# Side-chain swaps in a minibinder against a hydrolase-like domain

The surface covered by the binder combined a strand edge with neighbouring helices and loops, many of them bearing nonpolar side chains. It belonged to a KANL3/Tex30 alpha/beta hydrolase-like domain-containing protein from Pseudomonadota. Every structure and outcome described here was computed, not measured.

Target sequence: MHIIRDGSDQAAAVLILAHGAGAGSDSEFMEWFAHSLTDPELAGGLVVCRFDFPYMIARRSTGIKRPPDRAAVLIETWHQAINLVRRSSASPHQLFIGGKSMGGRFASMVAKDEKVDGIVCLGYPFHPPGNPDKLRTKHLEDLNIPMLVCQGERDAFGHKASH

Starting binder, 75 residues: MYELTIRIPKENLPTLIYKLLLSPAPVTLDLRREGDSVKVTLTWPSGKVSRAIRRVIRSIPGVEVKRVRRERRRR

Co-folded model of the target and the binder:
């Protein structure tokens, strides 16, 4: 597994980010978000680690568009990424996980077992259209981990990203 | 449910996300771009964390508070 790492080795916290279904860890949005959160002018700063899911690795090597991996593979890849980052850290104070859309959803599914310190979901829909009271909130209700959810208009991040 | 609406320069959105990520509270942001600014509606479930959230908000350069609401009731 290849990890793209941004930020200072002196940072007190690590964020692991997963990509959305349509573009990999090096998309314009993913790079902008990682660089913005590792800006040395932020107090303490973050280390941001990015990885690709197996289907995206295969898409890069072949040039052929592929559907996302099955849920079990996405979950296993998340566990592998967390394990690799933890093994490579000298002494991290906090570990955050998250991602764009699909990446953030699967981060939220492994968060309890991995005992992470917080979750960030970017563009994750919490309700089906026309029925906001029927959100998939059941696993979120049992989650004792702080969760930051960013939703709304895509261009609020100020990027012309392909999805 | 508690709610706050702010407007910030779009270049300061990452700073807001960074500081909220380090906060020990669940927060939802609803984002709408308004030119060079972003309208952010924050919601959170507990008044116990409101002071921490407001402290983060006051620290964001160029922040403009639009509306403060304590609770939105549902039928």
């Amino acid at each position: 597994m290849h990890i793209i790492r941004d930020g200072s080795d002196q940072a007190a916290a690590v964020l692991i980010l997963a990509h959305g279904a349509g573009a990999g860890s090096d998309s314009e949005f993913m790079e902008w978000f990682a660089h913005s959160l590792t800006d040395p002018e932020l107090a303490g700063g973050l280390v941001v680690c990015r990885f690709d899911f197996p289907y995206m690795i295969a898409r890069r090597s072949t040039g052929i568009k592929r559907p996302p991996d099955r849920a079990a593979v996405l979950i296993e890849t998340w566990h592998q990424a967390i394990n690799l980052v933890r093994r490579s850290s000298a002494s991290p104070h906090q570990l955050f996980i998250g991602g764009k859309s699909m990446g953030g959803r699967f981060a939220s599914m492994v968060a309890k077992d991995e005992k992470v310190d917080g979750i960030v979901c970017l563009g994750y829909p919490f309700h089906p259209p026309g029925n906001p009271d029927k959100l998939r909130t059941k696993h979120l209700e049992d989650l004792n981990i702080p969760m930051l959810v960013c939703q709304g208009e895509r261009d609020a991040f100020g990027h012309k990203a392909s999805h | 449910m508690y709610e706050l609406t702010i407007r910030i320069p779009k270049e300061n959105l990452p700073t807001l996300i960074y500081k909220l990520l380090l906060s020990p509270a669940p927060v939802t942001l609803d984002l709408r771009r308004e030119g060079d600014s972003v309208k952010v509606t924050l919601t959170w479930p507990s008044g116990k964390v409101s002071r921490a959230i407001r402290r983060v908000i006051r620290s964001i350069p160029g922040v403009e508070v639009k509306r403060v609401r304590r609770e939105r009731r549902r039928r």

The binder's first helix lay against the target, and its second strand paired with the target's strand at Met147 to Gln151. Each round altered the running best, initially this design, and was compared with it.

## Leu21 to Gly and Pro24 to Met

Helical Leu21 rested on the target's Phe96, while loop residue Pro24 grazed its Pro146. The variant was a far poorer predicted binder, with no reliable pose. Glycine may have removed a nonpolar contact and loosened the helix, although the swaps were not separated.

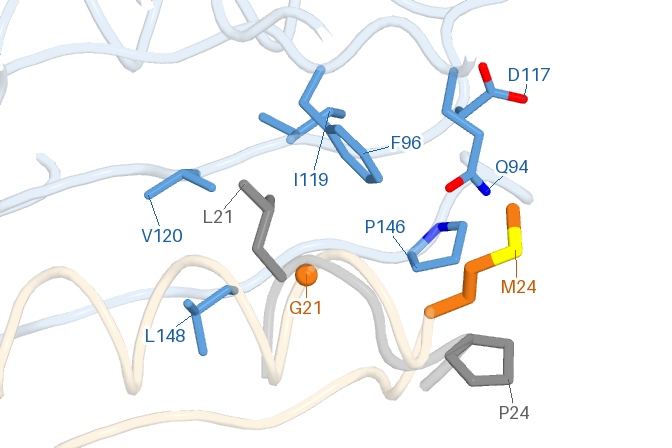
Leu21 to Gly and Pro24 to Met near target Phe96 and Pro146, with old side chains gray, new ones orange and target residues blue. Throughout, dashed lines are the polar contacts of just the one model drawn; the text goes by what most predictions agree on, which may be fewer bonds.

## Arg32 to Met and Arg33 to Met

On the second strand, Arg32 formed a salt bridge with the target's Glu153, and Arg33 hydrogen-bonded to its Glu153 and Asp155. The modelled interaction got weaker. The methionines kept neither the bridge nor the bonds, a plausible cost beside acidic residues, and binder Leu13 left target Phe157.

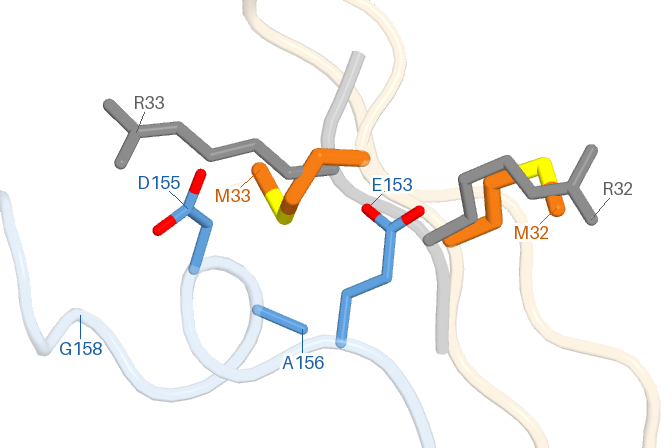
Arg32 to Met and Arg33 to Met near target Glu153 and Asp155.

## Ile17 to Lys and Tyr18 to Ile

From the helix, Ile17 touched target Phe33 and Cys150, while Tyr18 met Leu42, Ala43 and Leu46 and hydrogen-bonded to Ala43's backbone. A far poorer predicted binder resulted. Lys17 lay against target Phe33 and Leu37, probably an unfavourable setting for a charge, and Ile18 touched Leu37 and Leu42 without the hydrogen bond.

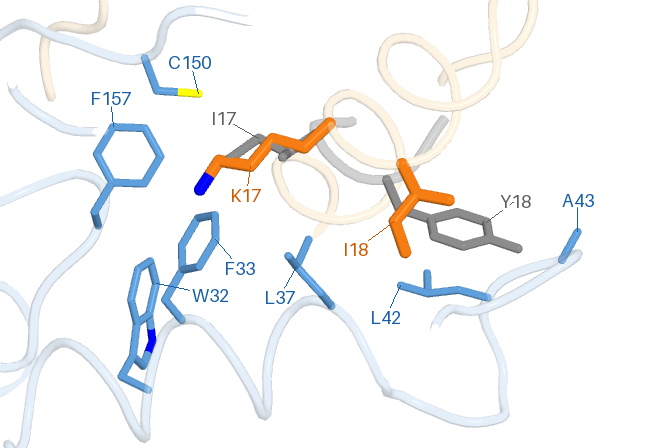
Ile17 to Lys and Tyr18 to Ile near target Phe33, Leu37 and Leu42.

## Leu20 to Gln and Arg74 to Val

Helical Leu20 leaned on target Leu148, and Arg74, in the tail, formed a salt bridge with target Asp133. The modelled interaction became much weaker. Gln20 still met Leu148, but Val74 made no lasting contact. Either the polar amide or the lost bridge could have been responsible.

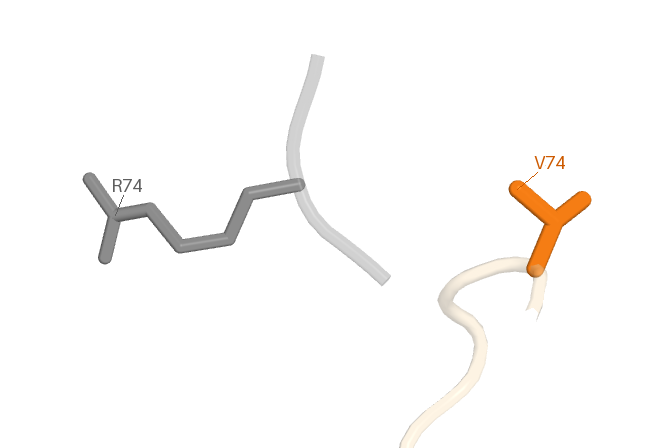
Arg74 to Val, with the old binder laid onto the new pose and no target residue near enough to draw.

## Pro24 to Val and Val27 to Lys

Pro24 brushed target Pro146, and Val27 made backbone hydrogen bonds to target Met147 and Val149. This pair gave a much poorer predicted binder. Val24 had no stable contact and Lys27 lost both bonds, suggesting disrupted strand pairing.

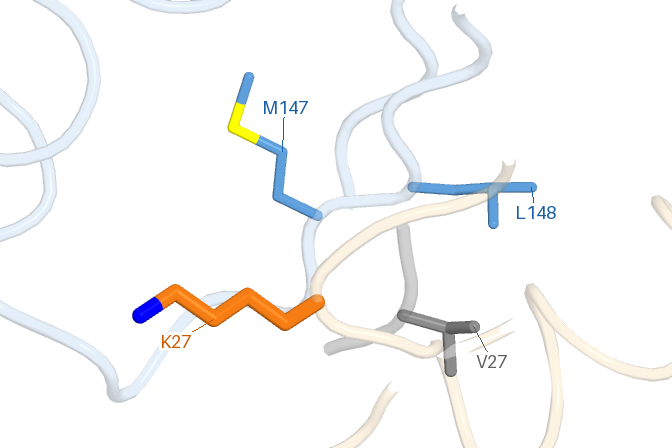
Val27 to Lys near target Met147 and Leu148.

## Ile17 to Val and Arg33 to Gly

Ile17 contacted target Phe33 and Cys150, while Arg33 bonded to target Glu153 and Asp155. The modelled interaction weakened. Val17 kept Phe33 but exchanged Cys150 for Leu148, and Gly33 lost its hydrogen bonds, although binder Lys10 gained one to Asp155. Both shortened residues may have fitted less snugly.

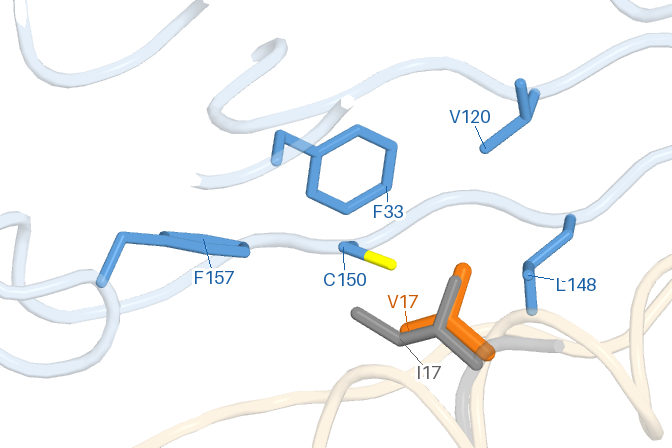
Ile17 to Val near target Phe33, Leu148 and Cys150.

## Leu22 to Ile and Asp30 to Lys

Helical Leu22 lay on target Phe96, and strand residue Asp30 skimmed target Gln151 and Gly152. The result was a poorer predicted binder. Ile22 still met Phe96 and Lys30 still grazed Gln151, so the contacts offered little explanation.

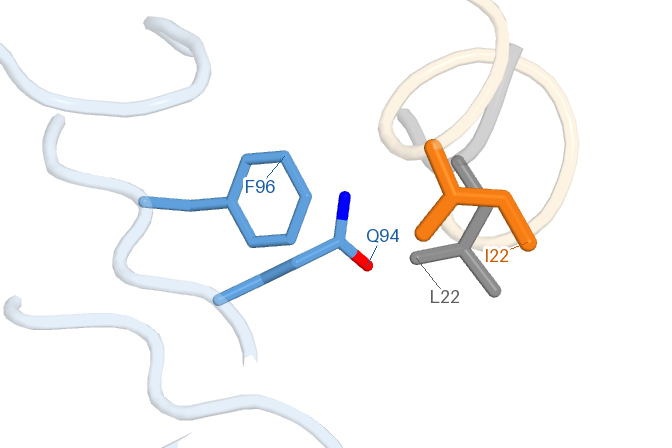
Leu22 to Ile near target Gln94 and Phe96.

## Leu31 to Thr

Leu31 paired its backbone with target Gln151 and Glu153 and set its side chain against Ala156 and Phe157. The modelled interaction got weaker. Thr31 preserved the pairing and added a bond to Gln151's backbone, but lost both nonpolar contacts, which apparently mattered more.

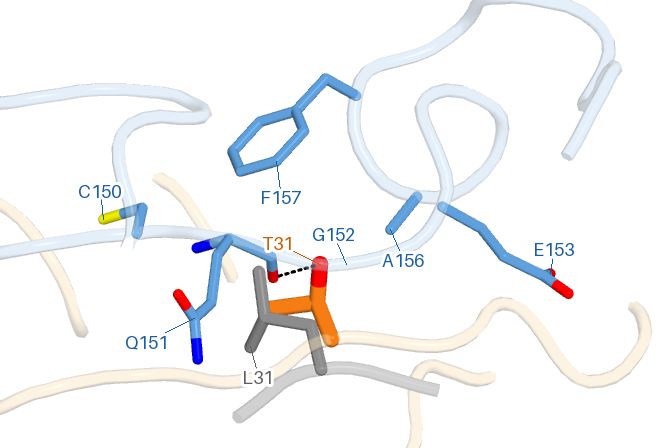
Leu31 to Thr near target Gln151, Ala156 and Phe157.

## Pro24 to Arg

Pro24 made only glancing contact with target Pro146. With arginine, the modelled interaction became much stronger, and the variant became the running best. Arg24 lay against target Phe96 and Pro146. Its long side chain probably reached surface that proline could not, while bringing a positive charge towards target Asp117.

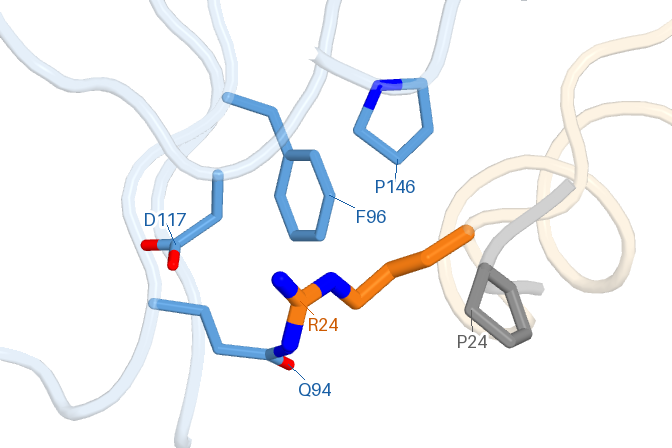
Pro24 to Arg near target Phe96, Asp117 and Pro146.

## Ile17 to Val and Val27 to Phe

Ile17 touched target Phe33 and Cys150, and Val27 paired with target Met147 and Val149. The variant was a far poorer predicted binder. Val17 retained only Phe33, and Phe27 bonded only to Val149, suggesting that both helix and strand sat less well.

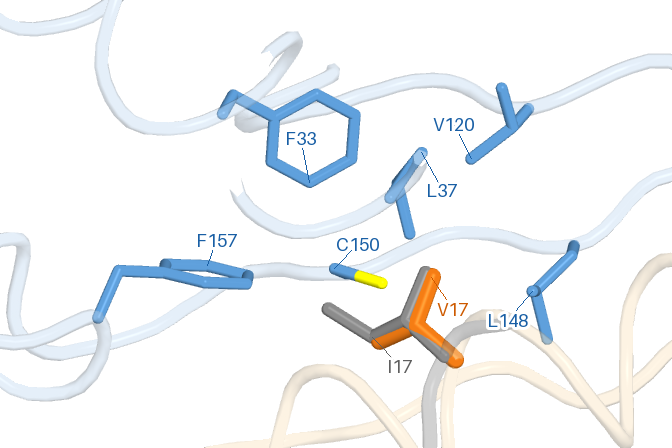
Ile17 to Val near target Phe33 and Cys150.

## Ile17 to Ala and Leu29 to Arg

Ile17 and strand residue Leu29 shared target Cys150; Leu29 also touched Leu148 and paired with Val149 and Gln151. The modelled interaction weakened greatly, and no dependable pose emerged. Shrinking one nonpolar side chain and charging another plausibly disrupted the interface core.

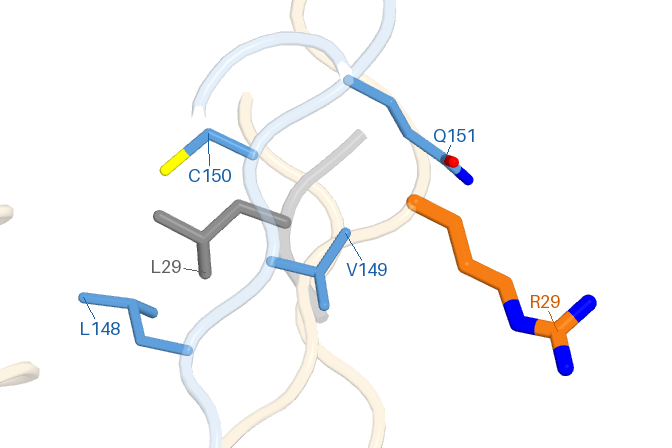
Leu29 to Arg near target Leu148 and Cys150, with the variant laid onto the earlier design's pose.

## Leu22 to Phe and Pro26 to Thr

Leu22 rested on target Phe96, and loop residue Pro26 on target Pro146. This was a better predicted binder, and both swaps were carried forward. Phe22 extended to target Ala13 and Leu46 while keeping Phe96, and Thr26 hydrogen-bonded to the backbone of target Met147. Broader nonpolar coverage, the new bond or both may have helped.

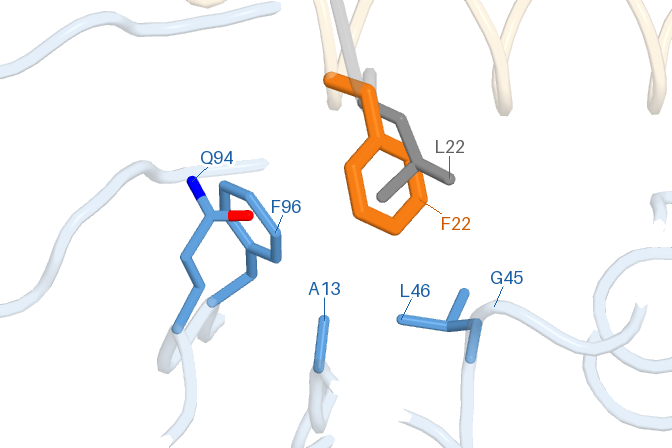
Leu22 to Phe near target Ala13, Leu46 and Phe96.

## Met1 to Val and Val27 to Trp

Terminal Met1 had no persistent target contact, whereas Val27 paired with target Met147 and Val149. The modelled interaction got much weaker. Val1 remained free. Trp27 kept the pairing and touched target Leu148, but binder Arg24 lost target Asp117 and Pro146, and binder Thr28 lost Val149. The bulky ring may have displaced its neighbours.

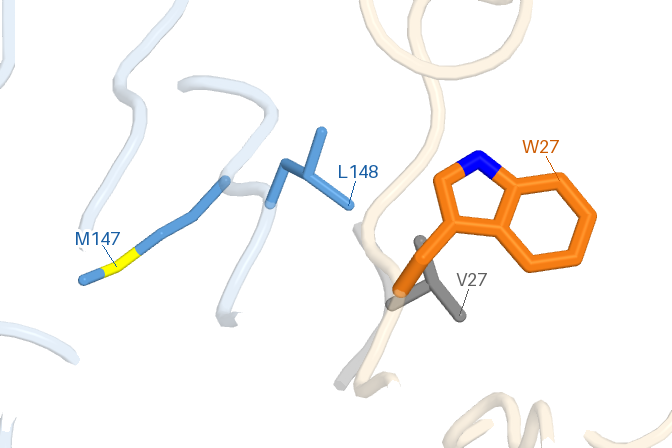
Val27 to Trp near target Met147 and Leu148.

## Pro14 to Tyr and Ala25 to Val

Helical Pro14 contacted target Trp32 and Ser36, while loop residue Ala25 brushed target Pro146 and Met147. The modelled interaction got stronger, making this the running best. Tyr14 spanned target Phe33, Ser36, Leu37 and Phe157 and hydrogen-bonded to Phe157's backbone. Val25 stayed peripheral, so tyrosine seemed the likelier cause, though it was not tested alone. Elsewhere contacts shifted, including loss of binder Leu31's bond to target Glu153.

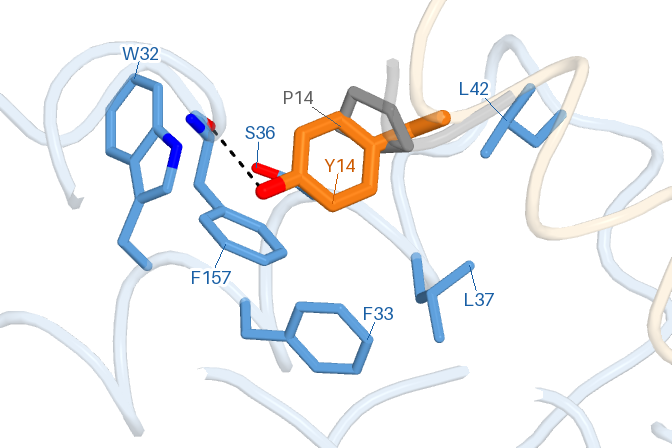
Pro14 to Tyr near target Phe33, Ser36, Leu37 and Phe157.

## Arg32 to Trp and Arg33 to Asn

Arg32 now only grazed target Ala156, while Arg33 touched target Asp155 and Ala156 and bonded to Asp155's backbone. The modelled interaction was essentially unchanged, and the running best stood. The new tryptophan remained marginal and Asn33 bonded to Asp155. With Arg32's salt bridge already gone, there was perhaps little to lose.

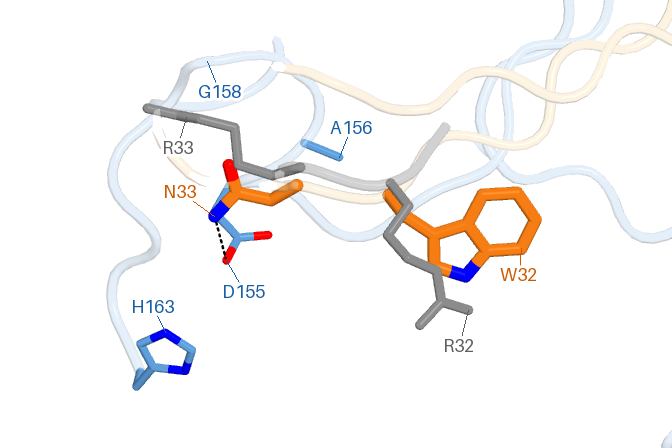
Arg32 to Trp and Arg33 to Asn near target Asp155 and Ala156.

## Arg33 to Ser

Arg33 still lay against target Asp155 and Ala156, bonding to the former's backbone. Serine gave a comparable predicted binder and was not carried forward. It kept both contacts without the hydrogen bond, which therefore seemed dispensable in this design.

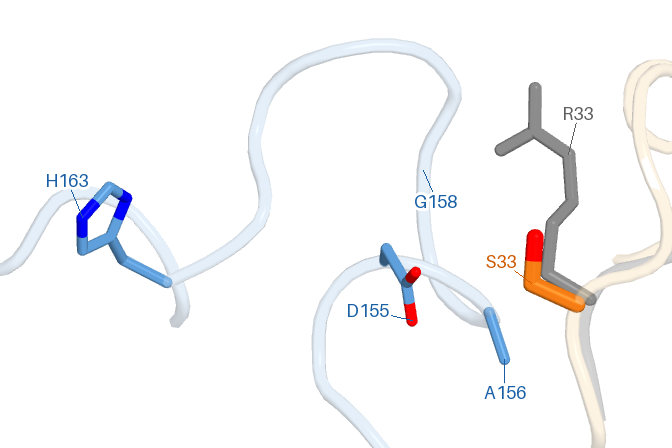
Arg33 to Ser near target Asp155 and Ala156.

## What the target wants from a binder

The best design carried Pro14 to Tyr, Leu22 to Phe, Pro24 to Arg, Ala25 to Val and Pro26 to Thr. It was a far better predicted binder than the start, with a confidently modelled interface.

Final binder: MYELTIRIPKENLYTLIYKLLFSRVTVTLDLRREGDSVKVTLTWPSGKVSRAIRRVIRSIPGVEVKRVRRERRRR

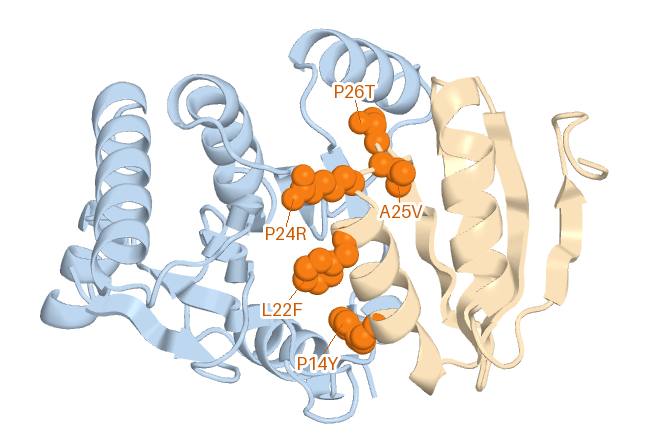
The final complex, with the target pale blue, the binder pale orange and side chains differing from the start as orange spheres.

The predictions favoured a nonpolar helical face, with binder Ile17, Leu20 and Leu21 covering target Phe33, Cys150, Leu148 and Phe96. Aromatics at binder positions 14, 18 and 22 broadened it, the two tyrosines also bonding to the target's backbone. The clearest single gain was arginine at binder position 24, which finally formed a salt bridge with target Asp117 and a hydrogen bond with Gln94.

Along the strand, they favoured backbone pairing with target Met147, Val149 and Gln151, supported by binder Thr26, compact Val27, and leucines at 29 and 31. Binder positions 32 and 33 became tolerant in the final setting. The predictions argued against a small polar residue at binder position 31 and, on evidence from paired swaps only, against shrinking 17 or 21, charging 17 or 29, and placing long or bulky side chains at 27.